The target was a DUF6922 domain-containing protein from Marivirga.

Target sequence: MKSLLSKLSKHLFWDVEVEKINPDTHASFIIERVLKKGTLQDFNVLNQIFSSEQTISIVKNLKHLDPKTANFAHIYFDIPKNEMKCYTKNQSQVKHWIY

Starting minibinder: MSKKQKKLQKLIQKYEKVAKKYRKKKGKGNSDDDEIVVFQILKDFFSDDEDDEELVRRVRRHYGDFAEEILEVFEQMQEVIKQ

The two are predicted to dock like this:
Amino acid sequence: MKSLLSKLSKHLFWDVEVEKINPDTHASFIIERVLKKGTLQDFNVLNQIFSSEQTISIVKNLKHLDPKTANFAHIYFDIPKNEMKCYTKNQSQVKHWIY
Amino acid sequence: MSKKQKKLQKLIQKYEKVAKKYRKKKGKGNSDDDEIVVFQILKDFFSDDEDDEELVRRVRRHYGDFAEEILEVFEQMQEVIKQ
């Protein structure tokens, strides 16, 4: 439903042509942008565009999420941290040193 | 959707309703910055809770007279998360 995409905040897609965004092929792009930079309204619209299962699958494969967004997604979508790439790829960093 | 996700979704909707009441009383804001802060405060609640006092202070600063209602919703969310 392309009309649901038009309900997302314009600031999320500043760097692209929104009319060329297709939820069937750009789901990861949309989901990541909403989770990182969206409003709560944008999050509600996201959940109307994509199924919970589709969103969970994409969230598992996101490599870089800030800690707060990552933990929100972990708890809200009920995804174990060991199944999320943003946690498993970053787990080896030593707490004492991050350049 | 899991049972936990459904319960949290309802409480997040309750949080959003209180946030909207605040915006209407404030005389409305069409600012994306305010809407982003609403989600950021929710994410702060879901964080590691390294700074509970900072979360409460941010909620009181942003929501004013509605802060206690917001904090009650967050307490309900915490109960769901601990289950």

All structures and outcomes here were computed, with each effect judged by a predicted interface score and none confirmed by experiment.

The first step was K4Q+I36L+F39Q+F46E. Binder K4 had grazed target I75 and D78, and I36 had rested on target H11. F39 had packed against target T39, L40, F43 and F72, and F46 against target F72 and I75. The modelled interaction got much weaker. The pose shifted, and although Q4, Q39 and E46 all found hydrogen bonds, most of the phenylalanines' packing was gone. Polar contacts probably could not compensate on such a hydrophobic surface.

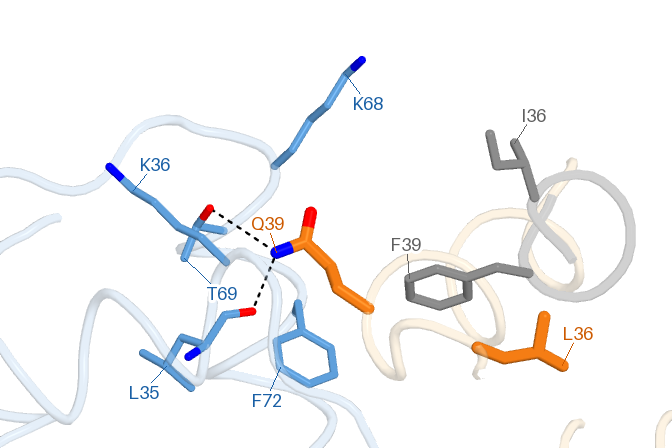
F39Q and I36L near target L35, T69 and F72, with the old binder laid onto the new pose (old side chains gray, new ones orange, target residues blue). Each close-up shows one of several predicted models, with close polar atoms joined by dashes; the description keeps to bonds found in a majority of the models.

Still from the starting design came S2G+F39L. Binder S2 had only brushed target D78, while F39 had sat mid-interface. This was far inferior by the score. L39 touched target G38, T39 and L40 but no longer reached target F43 or F72, and binder Q5 lost its contacts. Since S2 had done so little, the missing ring was the likelier cause.

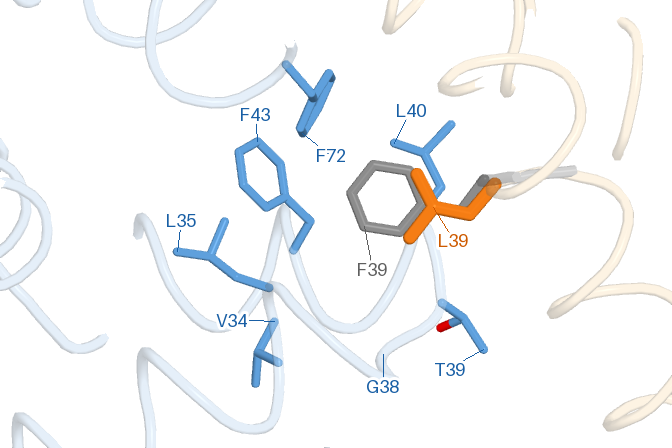
F39L beside target G38, T39, L40, F43 and F72.

In Q5R+K43F, both old residues had made hydrogen bonds: binder Q5 to target S52, while packing on Y76 and F77, and binder K43 to target T69 and the L35 backbone. The pair was expected to reduce affinity. R5 kept only target Y76, and the new phenylalanine lay against target T69 and F72. A ring cannot donate hydrogen bonds as lysine does, which may explain part of the loss.

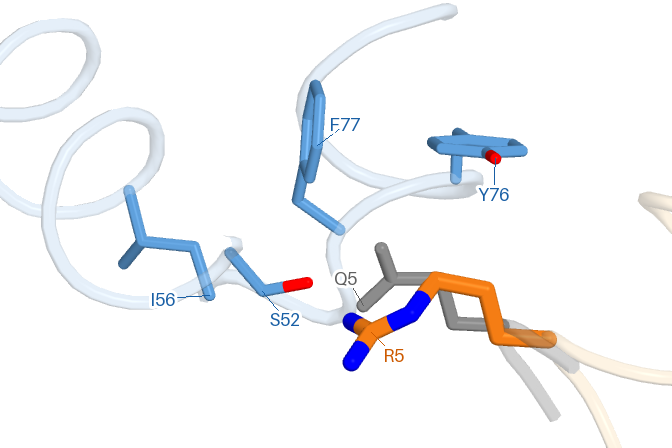
Q5R with target S52, Y76 and F77.

Next was I12V+E35K+F39T+F46K. Besides the two phenylalanines, it replaced binder I12, which had touched target L40, F72 and Y76, and E35, which had leaned on target T39. The modelled interaction weakened sharply. In a shifted pose, V12 retained only target L40, and K35 and K46 made glancing contact. The new threonine touched target F72 and hydrogen-bonded to the K36 backbone. Stripping so much hydrophobic bulk probably undermined the fit.

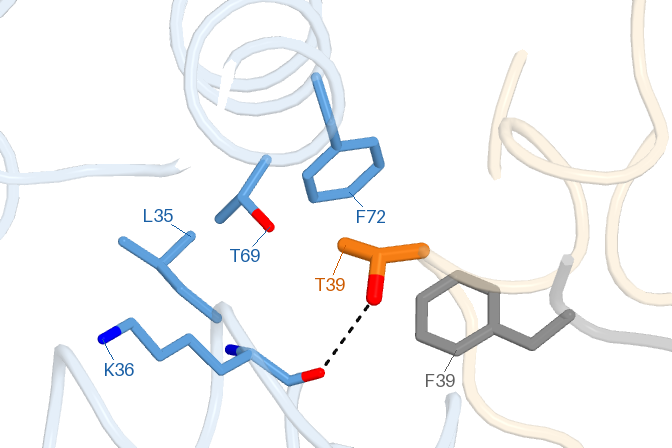
F39T near target L35, K36, T69 and F72, with the old binder laid onto the new pose.

Q13L+E35Q changed binder Q13, which had no lasting target contact, and revisited E35 beside target T39. The result was superior by the score and became the current lead. L13 packed on target N44, Q35 stayed on target T39, and binder D32 gained packing and a hydrogen bond with target H11. Either the added nonpolar contact or the removal of a charge could have helped.

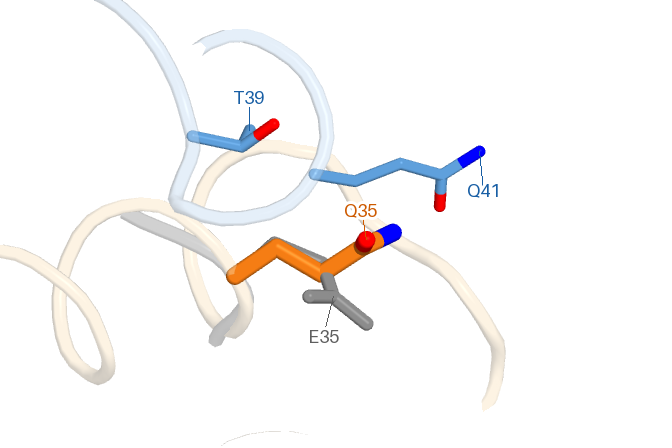
E35Q next to target T39 and Q41.

On that background, L13H+F39E+S47K+I81E altered binder L13 on target N44, the central F39, S47 on target K68, and I81 on target I75. This step was expected to reduce affinity greatly. No reliable pose emerged, so the new contacts were unknown. Glutamate in a hydrophobic site and lysine beside target K68 were both plausible liabilities.

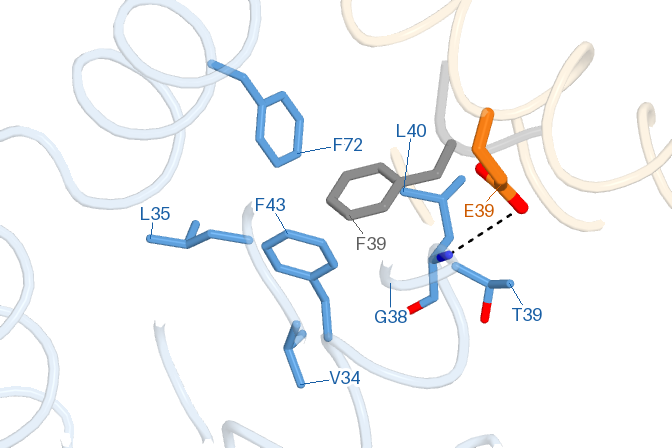
F39E with target T39, L40, F43 and F72.

E16D+D32G followed. Binder E16 had packed on target L40 and hydrogen-bonded to N44, and D32 had engaged target H11. The modelled interaction was essentially unchanged, and the current lead stayed. D16 preserved the glutamate's contacts, while G32 merely skimmed target T39, suggesting that the hydrogen bond to H11 was dispensable.

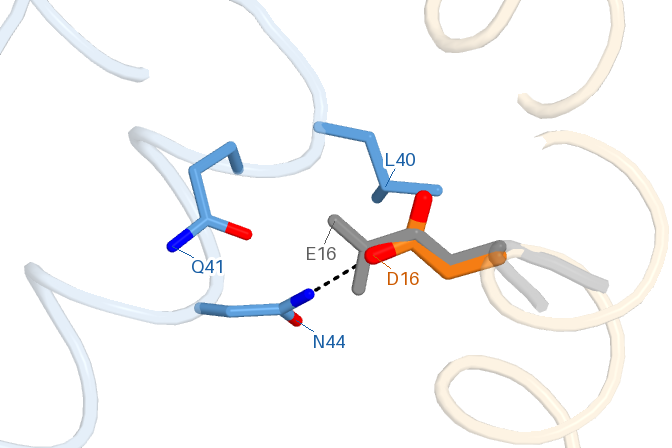
E16D beside target L40, Q41 and N44.

L8I+I36V+L42I+E50Q involved binder L8 on target Y76, I36 now on target T39, L42 on target F72, and E50 in a salt bridge with target K68. It came out inferior by the score. I8 held its contact, but V36 and Q50 hardly reached the target, and I42 lost steady contact. Even conservative changes of shape seemed able to loosen the packing.

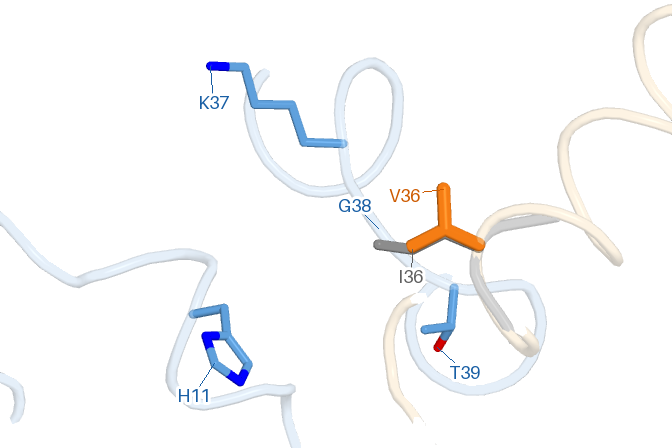
I36V near target H11, K37, G38 and T39.

The step L8F+E50R returned to the binder's leucine on target Y76 and its glutamate paired with target K68. Predicted affinity stayed about level, so neither replacement was kept. F8 added contact with target I75, while R50 had no stable partner. Either both positions were tolerant, or extra packing offset the lost salt bridge.

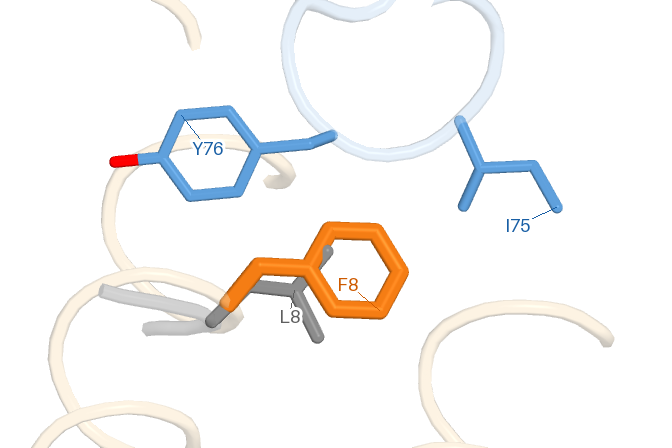
L8F against target I75 and Y76.

Q5V+I36V took binder Q5, from its site among target S52, Y76 and F77, together with I36 on target T39. The modelled interaction got weaker. V5 touched only target D78, V36 again made marginal contact, and binder L8 and I12 lost packing on target Y76 and F72, respectively. Valine may have been too short at either site.

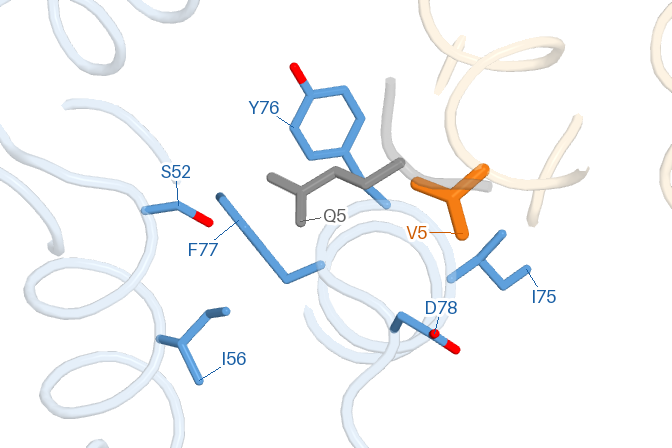
Q5V with target S52, Y76, F77 and D78.

Then came Q35H+K43H. Binder Q35 had rested on target T39, and K43 had hydrogen-bonded to target L35 and T69 while packing on T69 and F72. This was expected to reduce affinity. H35 kept its predecessor's contact, but H43 retained only target F72. That pointed to the lysine, whose long chain could cross a nonpolar surface and still reach polar partners.

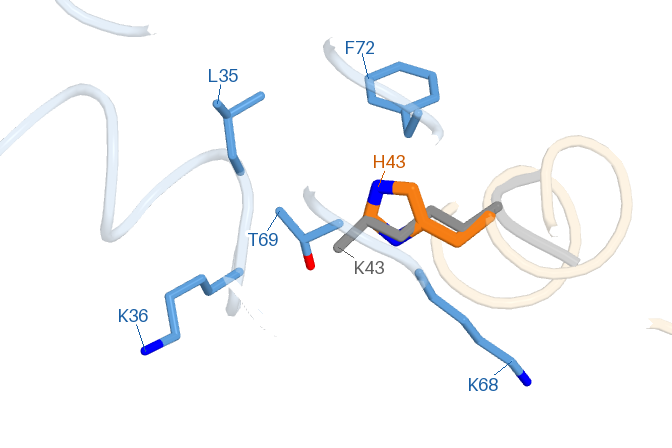
K43H near target L35, T69 and F72.

In D32I+V38S+S47D+E79A, binder D32 had been on target H11, V38 on target L40 and S47 on target K68, while E79 had no steady contact. The modelled interaction got stronger, and all four replacements entered the current lead. I32 packed on target H11 and T39, S38 still touched target L40, D47 formed a salt bridge with target K68, and A79 stayed clear. The new packing and charge pair were the likeliest contributors, though neither was tested alone.

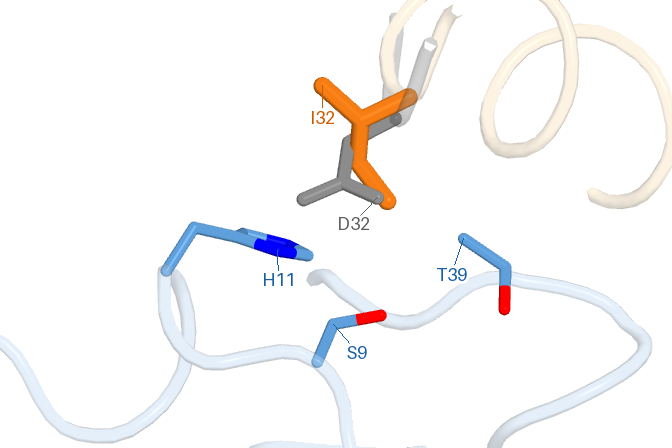
D32I beside target S9, H11 and T39.

D44T+F46Y was built on that design. Binder D44 had formed a salt bridge with target K68, and F46 had covered target F72 and I75, its backbone hydrogen-bonded to N71. The pair proved inferior by the score. Y46 preserved those contacts, whereas T44 scarcely met target K68. The lost salt bridge was the more obvious explanation, although the added hydroxyl could also have been costly.

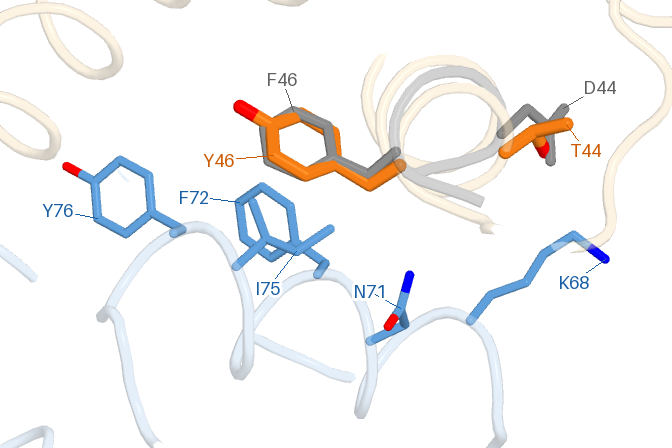
F46Y and D44T with target K68, N71, F72 and I75.

F39L+K43F+D44Y+D47E changed the binder's central phenylalanine, its lysine bonded to target L35 and T69, and both aspartates paired with target K68. It was expected to reduce affinity. L39 missed target F72, and the new phenylalanine offered packing without hydrogen bonds. Y44 found no steady partner, E47 touched target K68 without a salt bridge, and binder E50 lost its bridge too. The polar losses probably added to the cost of removing F39.

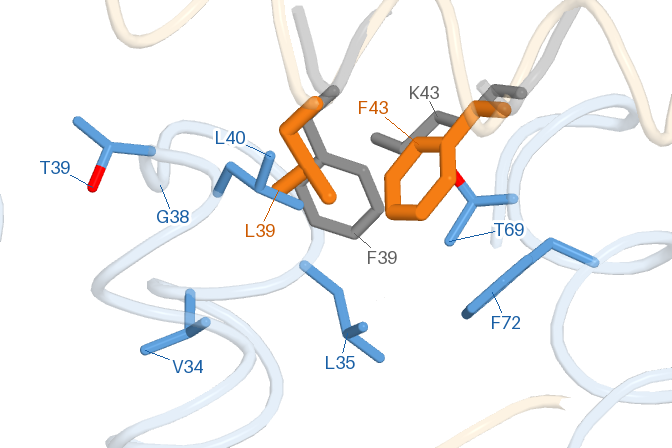
F39L and K43F near target L35, T39, L40, T69 and F72.

Y15M+E16W+F39T+K43S replaced binder Y15 and E16, both on target L40, along with F39 and K43, which both touched target F72. The modelled interaction became far weaker. The pose moved, and although W16 remained on target L40, M15 and the new threonine had no persistent contacts and S43 only grazed target K68. Small residues at 39 and 43 apparently could not anchor the binder's second helix.

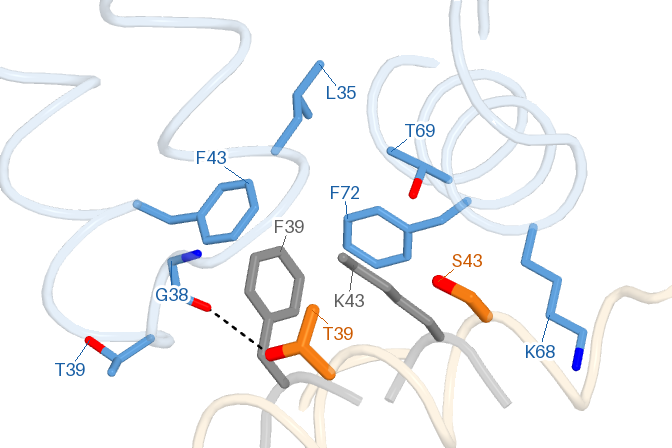
F39T and K43S with target L35, T39, F43, K68 and F72.

L8E+I36L+L42V+F46P changed binder L8 on target Y76, I36 on target H11, L42 on target F72, and F46 on target F72 and I75. It was greatly inferior by the score. E8 hydrogen-bonded to target Y76, L36 moved to target G38 and T39, and V42 touched target L40 and F72. P46 barely reached target N71 and I75. Proline removed an aromatic ring and tends to distort helices, making it the main suspect.

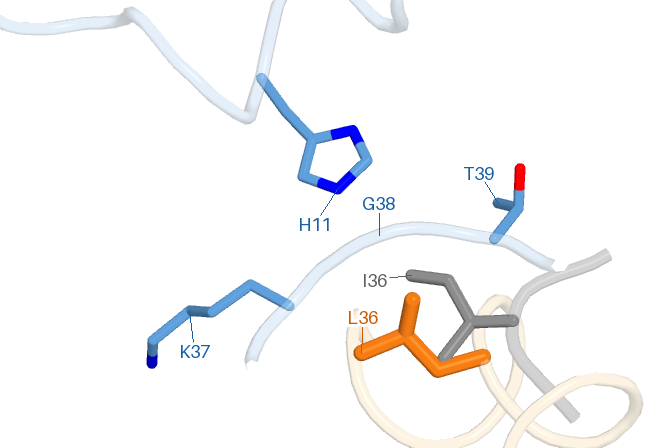
I36L near target H11, K37, G38 and T39.

The best design overall carried Q13L+E35Q and D32I+V38S+S47D+E79A. It had a confidently predicted interface and was far superior to the start by the score.

Final sequence: MSKKQKKLQKLILKYEKVAKKYRKKKGKGNSIDDQIVSFQILKDFFDDDEDDEELVRRVRRHYGDFAEEILEVFEQMQAVIKQ

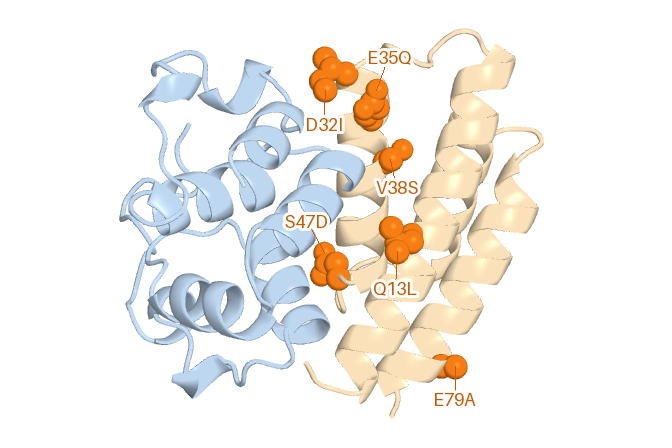
The final complex, with the target pale blue, the binder pale orange and the side chains that differ from the start as orange spheres.

For this target, the predictions favored hydrophobic coverage of its L40, F43, F72, I75 and Y76. On the binder, that meant phenylalanines at 39 and 46, supported by L8, I12, Y15 and L42. Every step that replaced either phenylalanine scored worse, though always with other replacements present.

Around that core, they favored binder K43 bonding to target T69 and the L35 backbone, Q5 reaching target S52, and aspartates at 44 and 47 facing target K68. Nonpolar binder residues suited the edges, with L13 on target N44 and I32 and I36 on target H11, alongside a neutral Q35 on target T39. Binder positions 16 and 50 looked more forgiving.

The predictions argued against smaller or polar residues at binder position 39, charge or proline at 46, shortening I36, and trading the hydrogen bonds of K43 or the salt bridge of D44 for bulk.